Designing a minibinder against a Bacteroidota metal-sulfur cluster assembly factor

The target is a metal-sulfur cluster assembly factor from Bacteroidota, possibly a single domain of it: MNIKTNSNEKCNYALQDLYHVDDPEIGLNIVDLGLLYEMYFDEVDNKLMCIMTLTTQFCPMGDAITTDTRASLAKSFPDWEVTVNLTFDPAWNFSMISPEGRTFLGR

The starting design is a helical minibinder of 79 residues: SEEEAERRVLQALARLMLEFQQLINELMRLVRENAGSPDGGELARTLEELKREYEEVREIYHAMRREFRRRRRARRAAR

A model of the two together, with the target as the first chain:
């Protein structure tokens, strides 16, 4: 897993609950799908910025996925201002799927 | 078992959906790179066809997921 972050410790803590956030079209969690690109933690202002993607721009569940991601992060970091930004650059591809995700998909 | 077979079908359909999505992502890139040329127009038409085919596969996948969930619930209720 290769999430760009300024705090590996806080990022790993956030990931614990994020493993329960699924892409409902695929049925695999967003961490194993490799949808999380960046997590930045501003401890001075208690602000968390997460940059993520979707497997395609056509994902009709994109709003639901980003809303669930924000809710998970808010649960993990109560009283923090959480912002989730969606990007498609770089575009998602299969190499972003974790080994566990490949096992889930039967590869 | 019946549950293992159902899981394998869903895994295969999920892989197919992801391959369609990746192909769509690559074709979108090619359309951008060829904007303003005759090749760009043909690529855009192909992209729209691929999107429609993807939606059909997506419908099959979700129908199978609903069916297999219903079957598993029925099996648990019977036991």
């Amino acid at each position: 897993m290769n999430i760009k972050t300024n705090s590996n410790e806080k990022c790993n803590y956030a990931l614990q609950d994020l493993y329960h956030v699924d892409d409902p079209e695929i049925g695999l969690n967003i961490v194993d799908l490799g949808l999380l690109y960046e997590m930045y933690f501003d401890e001075v202002d208690n602000k968390l910025m997460c940059i993520m993607t979707l497997t395609t721009q056509f994902c009709p569940m994109g709003d639901a996925i980003t809303t669930d991601t924000r809710a998970s992060l808010a649960k993990s970091f109560p009283d923090w201002e959480v912002t989730v930004n969606l990007t498609f650059d770089p575009a998602w591809n299969f190499s972003m799927i974790s080994p566990e995700g490949r096992t889930f998909l039967g590869r | 078992s019946e549950e293992e077979a159902e899981r394998r079908v869903l895994q295969a359909l999920a892989r197919l959906m992801l391959e369609f999505q990746q192909l769509i992502n690559e074709l979108m890139r090619l359309v951008r790179e060829n904007a303003g040329s005759p090749d760009g127009g043909e690529l855009a038409r192909t992209l729209e066809e691929l999107k429609r085919e993807y939606e059909e596969v997506r419908e099959i996948y979700h129908a199978m997921r609903r069916e297999f969930r219903r079957r598993r619930r029925a099996r648990r209720a019977a036991r």

The site is built largely from target loops, including Pro24 to Ile26, Thr55 to Phe58 and Ala91 to Asn93, together with helical residues such as Phe94, Phe104 and Leu105. The binder's first helix runs across the target's hydrophobic side chains and hydrogen-bonds to nearby backbone, while its second helix meets the loop around target Glu25.

Every structure and binding effect described here is a computational prediction, and none comes from a laboratory measurement. Each trial mutates the current lead, meaning the best design so far, and is compared with it.

Trial 1. What happens when p.Met17Arg puts a positive charge on the binder's first helix? The mutation is predicted to destabilize the complex. Met17 only grazes target Glu25 and Ile26, and with arginine there the binder has no reliable modelled position. A nearby glutamate might seem to invite arginine, but a charge beside hydrophobic Ile26 may be hard to accommodate. The starting design remains the current lead.

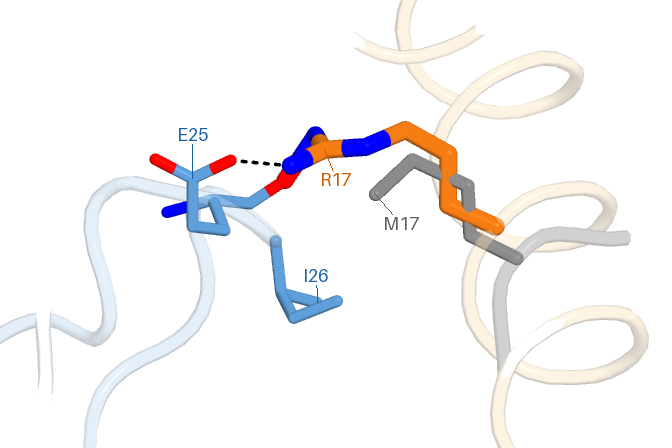
The site of p.Met17Arg beside target Glu25 and Ile26, with the old side chain in gray, the new one in orange and target residues in blue. These views use one predicted model apiece and draw its polar contacts as dashes; the text goes by what most predictions agree on, which may be fewer bonds.

Trial 2. How does the next position along respond to p.Leu18Asp? The result is a large predicted loss. Binder Leu18 nestles among target Ile26, Thr55, Trp92, Phe94 and Leu105, and the aspartate variant has no convincing bound arrangement. Aspartate is shorter and charged, so it probably both underfills this mostly hydrophobic pocket and pays heavily for leaving water. Leucine stays.

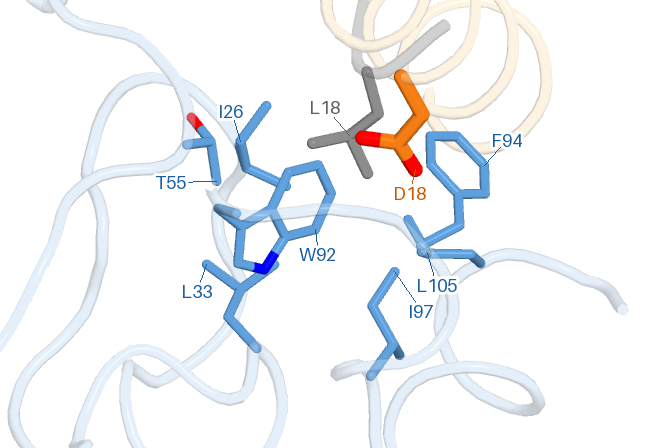
The p.Leu18Asp variant laid onto the earlier design's pose, among target Ile26, Leu33, Thr55, Trp92, Phe94, Ile97 and Leu105.

Trial 3. What comes of pairing p.Thr46Glu with p.Glu59Ala on the second helix? Together they are predicted to stabilize the complex. Neither position makes lasting contact with the target before or after, although binder Leu18 now also touches target Leu33. Glutamate and alanine both suit helices better than threonine does, so the binder may hold its shape better. The contacts do not establish a cause, and neither mutation can be credited alone. Both enter the current lead.

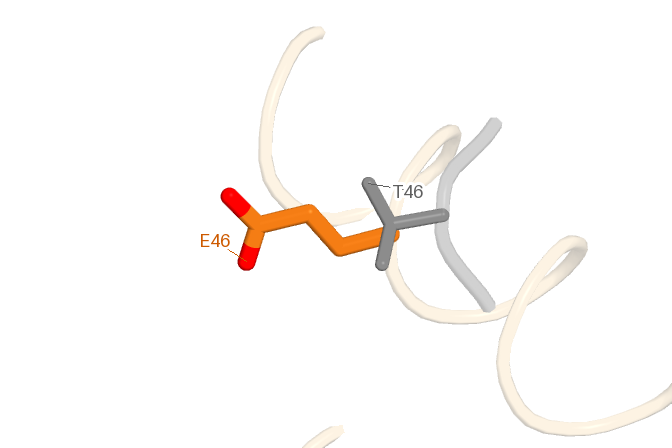
The site of p.Thr46Glu, with no target residue close enough to be drawn.

Trial 4. What does p.Gln21Leu do on the first helix? It brings a predicted loss. Binder Gln21 hydrogen-bonds to target Thr55 and rests against both Thr55 and Thr56, whereas leucine keeps only the contact with Thr56. Leucine has no polar group to offer a threonine, which suggests that the hydrogen bond is worth more here than extra hydrophobic surface. The current lead keeps glutamine.

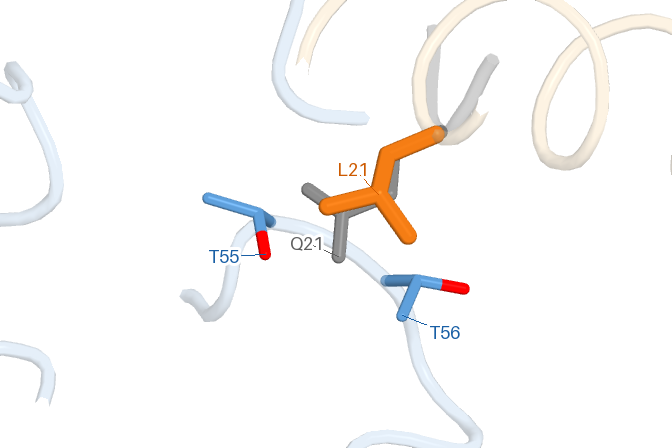
The site of p.Gln21Leu, with target Thr55 and Thr56.

Trial 5. How does the first helix fare with both p.Arg15Gln and p.Asn25Glu? The pair is predicted to destabilize the complex severely. In the current lead, Arg15 hydrogen-bonds to the backbone of target Leu105 and lies against Leu105 and Arg107, despite sharing the latter's charge. Binder Asn25 hydrogen-bonds to the backbone of target Thr55 and Trp92, and both touches and hydrogen-bonds to Thr56. The variant cannot be placed with confidence. Glutamate is longer than asparagine and cannot donate a hydrogen bond, a plausible problem, but this trial cannot separate the two mutations. Neither is kept.

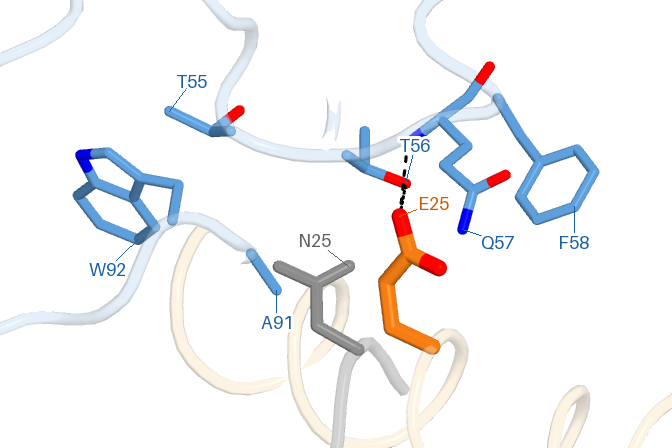
The site of p.Asn25Glu, with target Thr55, Thr56, Gln57, Phe58, Ala91 and Trp92.

Trial 6. What follows when p.Glu19Gln removes a negative charge from the first helix? This is a predicted gain. Binder residue 19 leans on target Phe94 in both forms. Elsewhere, binder Arg58 picks up a contact with target Pro60, and binder Leu18 loses the one with Leu33. A neutral amide may sit more comfortably than a carboxylate against an aromatic ring, though the contacts alone do not explain the difference. Gln19 joins the current lead.

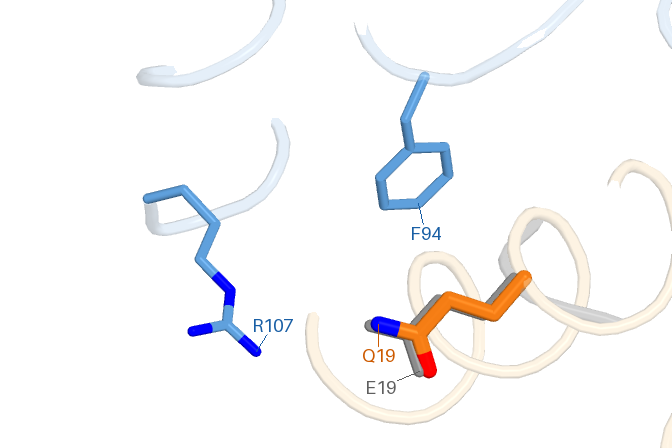
The site of p.Glu19Gln, with target Phe94 and Arg107.

Trial 7. What is the effect of a larger aromatic ring on the second helix, through p.Tyr61Trp? The change is predicted to destabilize the complex. Binder Tyr61 lies against target Glu25 and hydrogen-bonds to its backbone, while tryptophan keeps the contact without the bond. Binder Arg65 also loses its hydrogen bond to that backbone, although binder Gln22 gains a contact with target Phe94. The bulkier ring may disturb how the helix meets the loop. Tyrosine stays.

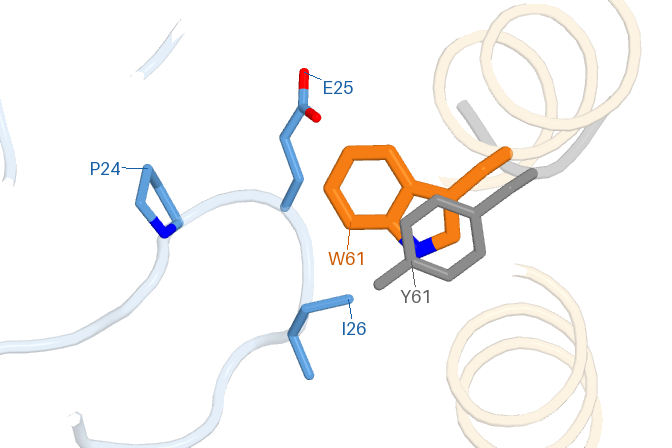
The site of p.Tyr61Trp, with target Pro24, Glu25 and Ile26.

Trial 8. Where does p.Leu18Ala, a smaller nonpolar side chain on the first helix, leave the design? It ends in a large predicted loss. Leucine's contacts with target Ile26, Thr55, Trp92, Phe94 and Leu105 give way to a model with no dependable binding position. Alanine carries no charge, so charge cannot be the whole story at this position. Both it and aspartate are smaller than leucine, suggesting that the pocket needs filling. The current lead is unchanged.

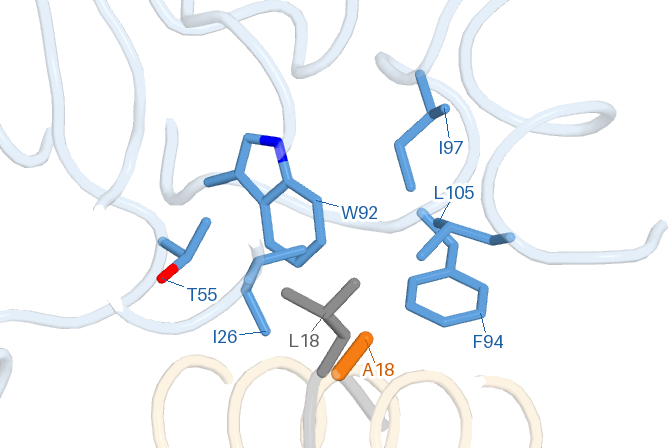
The p.Leu18Ala variant laid onto the earlier design's pose, among target Ile26, Thr55, Trp92, Phe94, Ile97 and Leu105.

Trial 9. What does the first helix make of p.Asn25Tyr? The mutation is predicted to destabilize the complex greatly. Binder Asn25 bridges two target loops, hydrogen-bonding to the backbone of Thr55 and Trp92, with a further bond to Thr56 and a contact with Ala91. With tyrosine, the binder's placement becomes uncertain. A long ring with a hydroxyl at its tip probably cannot reproduce the close-range bonds of a compact amide. Asparagine is retained.

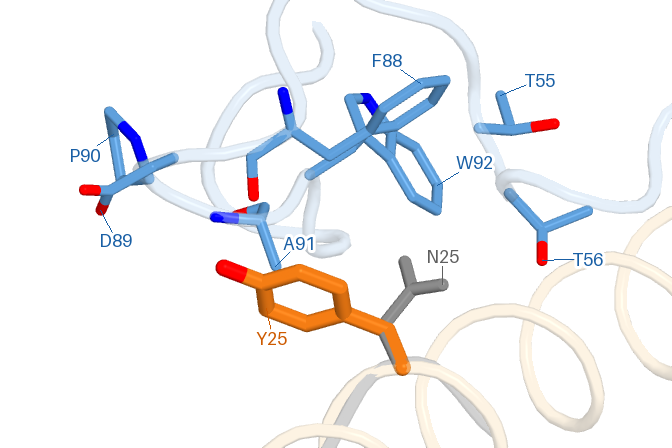
The p.Asn25Tyr variant laid onto the earlier design's pose, with target Thr55, Thr56 and Phe88 to Trp92.

Trial 10. How do p.Arg58Lys and p.Arg65Leu act together on the second helix? They produce a predicted loss. Binder Lys58 preserves the salt bridge to target Glu25 and lies against that residue, where arginine touched Pro60. Leu65 gives up arginine's hydrogen bond to the Glu25 backbone and finds no lasting partner. Other contacts shift too: binder Met17 meets target Ile26 and binder Tyr54 bonds to Glu25, while binder Asn25 leaves Ala91. Binder Gln22 trades its Asn93 contact and its bond to the Phe94 backbone for packing against Phe94. The lost backbone bonds may outweigh the additions, but neither mutation can be singled out. Both arginines stay.

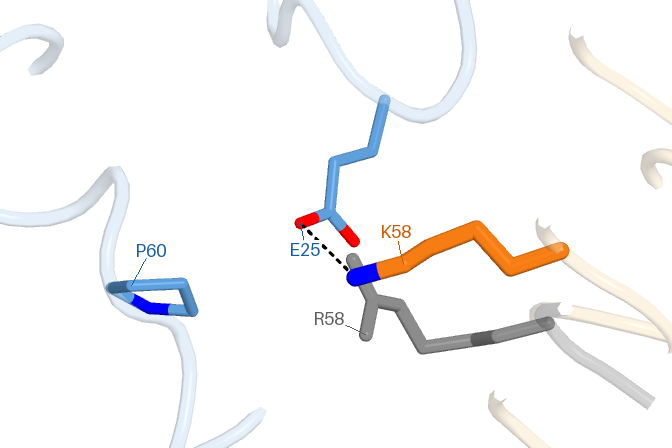
The site of p.Arg58Lys, with target Glu25 and Pro60.

Trial 11. What happens when p.Gln22Ser shortens a polar side chain on the first helix? The mutation is predicted to stabilize the complex. Like glutamine, binder Ser22 touches target Asn93 and hydrogen-bonds to the Phe94 backbone, and it also fits against Phe94 itself. Binder Leu18 regains target Leu33. Meanwhile, binder Gln21 stops packing against Thr55, binder Ile24 leaves target Phe58, and binder Asn25 loses its bond to Thr56. A smaller residue that makes the same backbone bond may let the helix settle more snugly. Ser22 is carried into the current lead.

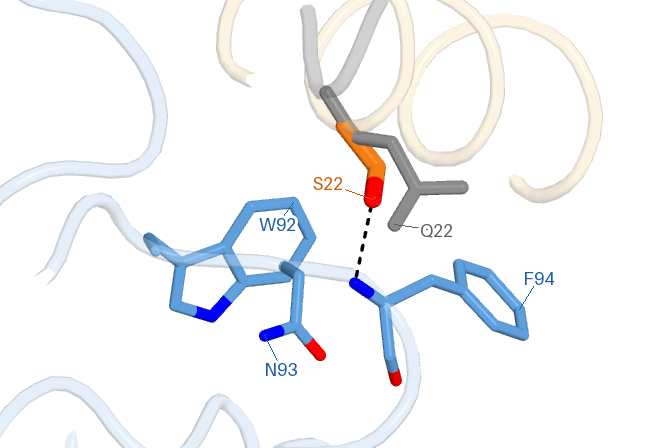
The site of p.Gln22Ser, with target Trp92, Asn93 and Phe94.

Trial 12. How does p.Asn25Val, which roughly preserves side-chain size, affect the design? A large predicted loss follows. Binder Asn25 bonds to the backbone of target Thr55 and Trp92 and touches Ala91, whereas the valine variant has no trustworthy bound model. Valine's side chain cannot form hydrogen bonds, and its branching is less suited to a helix, so similar size appears to be insufficient. The current lead stands.

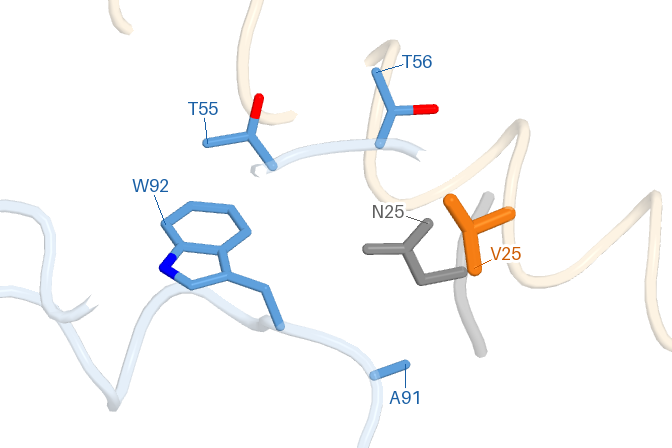
The site of p.Asn25Val, with target Thr55, Thr56, Ala91 and Trp92.

Trial 13. What results from p.Arg15Leu, earlier in the first helix? Predicted stability is essentially unchanged. Binder Arg15 hydrogen-bonds to the backbone of target Leu105 and lies along Arg107. Leucine loses the bond but rests against Phe94, Leu105 and Arg107, so hydrophobic contact may make up the difference. This tolerance also hints that position 25 was the greater problem in trial 5, though glutamine at 15 is not tested alone. The current lead keeps arginine.

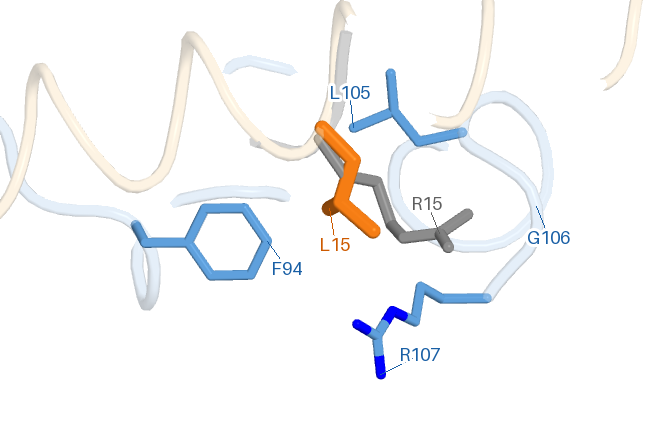
The site of p.Arg15Leu, with target Phe94, Leu105, Gly106 and Arg107.

Trial 14. What about changing both helices, with p.Arg15Lys and p.Tyr61His? The predicted effect is about neutral. Binder Lys15 bonds to the backbone of target Gly106 instead of Leu105, and touches Phe94 and Leu105 instead of Arg107. Binder His61 loses tyrosine's bond to the target Glu25 backbone and only brushes that residue. The bond therefore looks dispensable in this combination, although opposing effects of the two mutations could cancel. Neither is adopted.

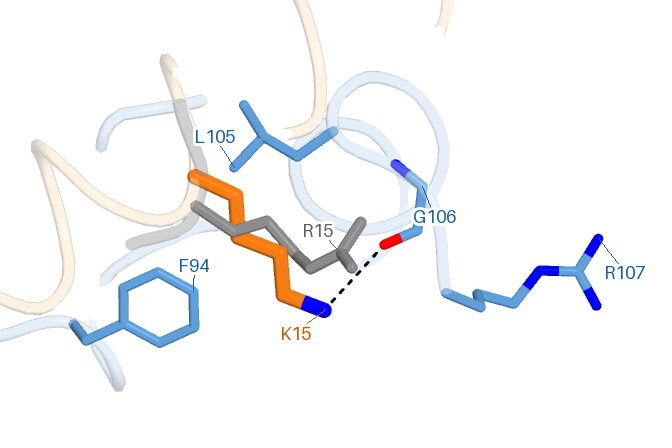
The site of p.Arg15Lys, with target Phe94, Leu105, Gly106 and Arg107.

Trial 15. How does the complex respond when p.Asn25Ala trims that side chain to a methyl group? The mutation is predicted to destabilize it sharply. Alanine cannot supply asparagine's side-chain bonds to the backbone of target Thr55 and Trp92, and no clear binding arrangement emerges. Because alanine is small and favors helices, crowding and helix strain are unlikely explanations. The missing amide is the likelier cause, and Asn25 stays.

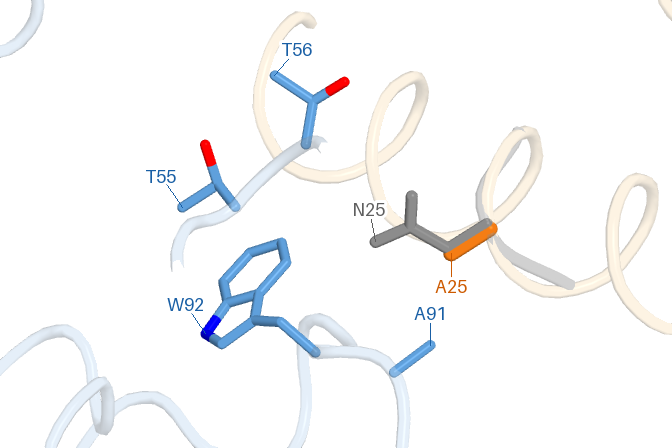
The p.Asn25Ala variant laid onto the earlier design's pose, with target Thr55, Thr56, Ala91 and Trp92.

Trial 16. What do two polar exchanges on the first helix, p.Gln19Asn and p.Asn25Thr, do together? They give a large predicted loss. In the current lead, Gln19 rests on target Phe94 and binder Asn25 links the backbone of Thr55 and Trp92, but the variant has no well-defined place on the target. Threonine's hydroxyl may be unable to span the loops as the amide does. That fits the other results at position 25, though shortening residue 19 could also contribute. Neither mutation is kept.

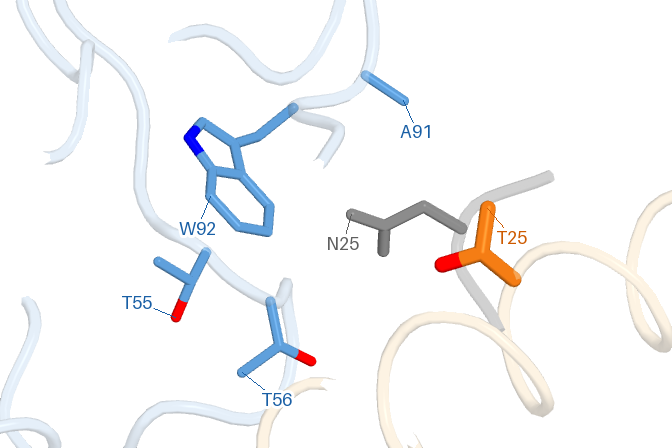
The site of p.Asn25Thr, with target Thr55, Thr56, Ala91 and Trp92.

The best design overall comes from trial 11 and carries p.Glu19Gln, p.Gln22Ser, p.Thr46Glu and p.Glu59Ala. It shows a large predicted gain over the start, and its interface is modelled with confidence.

Its sequence is: SEEEAERRVLQALARLMLQFQSLINELMRLVRENAGSPDGGELARELEELKREYEEVRAIYHAMRREFRRRRRARRAAR

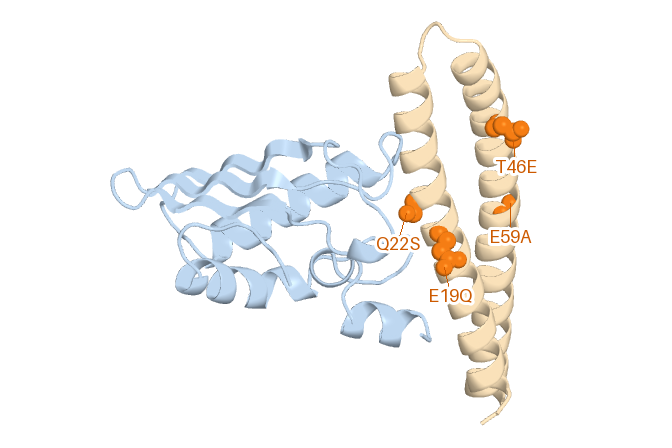
The whole final complex, with the target in pale blue, the binder in pale orange and the side chains that differ from the start as orange spheres.

What does this target want from a binder? Above all, the predictions favor leucine at binder position 18, filling the pocket of target Ile26, Leu33, Trp92, Phe94 and Leu105, and asparagine at 25, bridging the backbone of target Thr55 and Trp92. Around these, they favor glutamine at 21 to bond with Thr55, and a neutral glutamine at 19 and a small serine at 22 beside Phe94. On the second helix, the favored design meets target Glu25 with a salt bridge from Arg58 and hydrogen bonds from Tyr61, His62 and Arg65, and it carries Glu46 with Ala59 away from the interface. Position 15 appears adaptable. The predictions argue against shrinking or charging residue 18, replacing Asn25, placing arginine at 17, leucine at 21 or tryptophan at 61, and combining lysine at 58 with leucine at 65.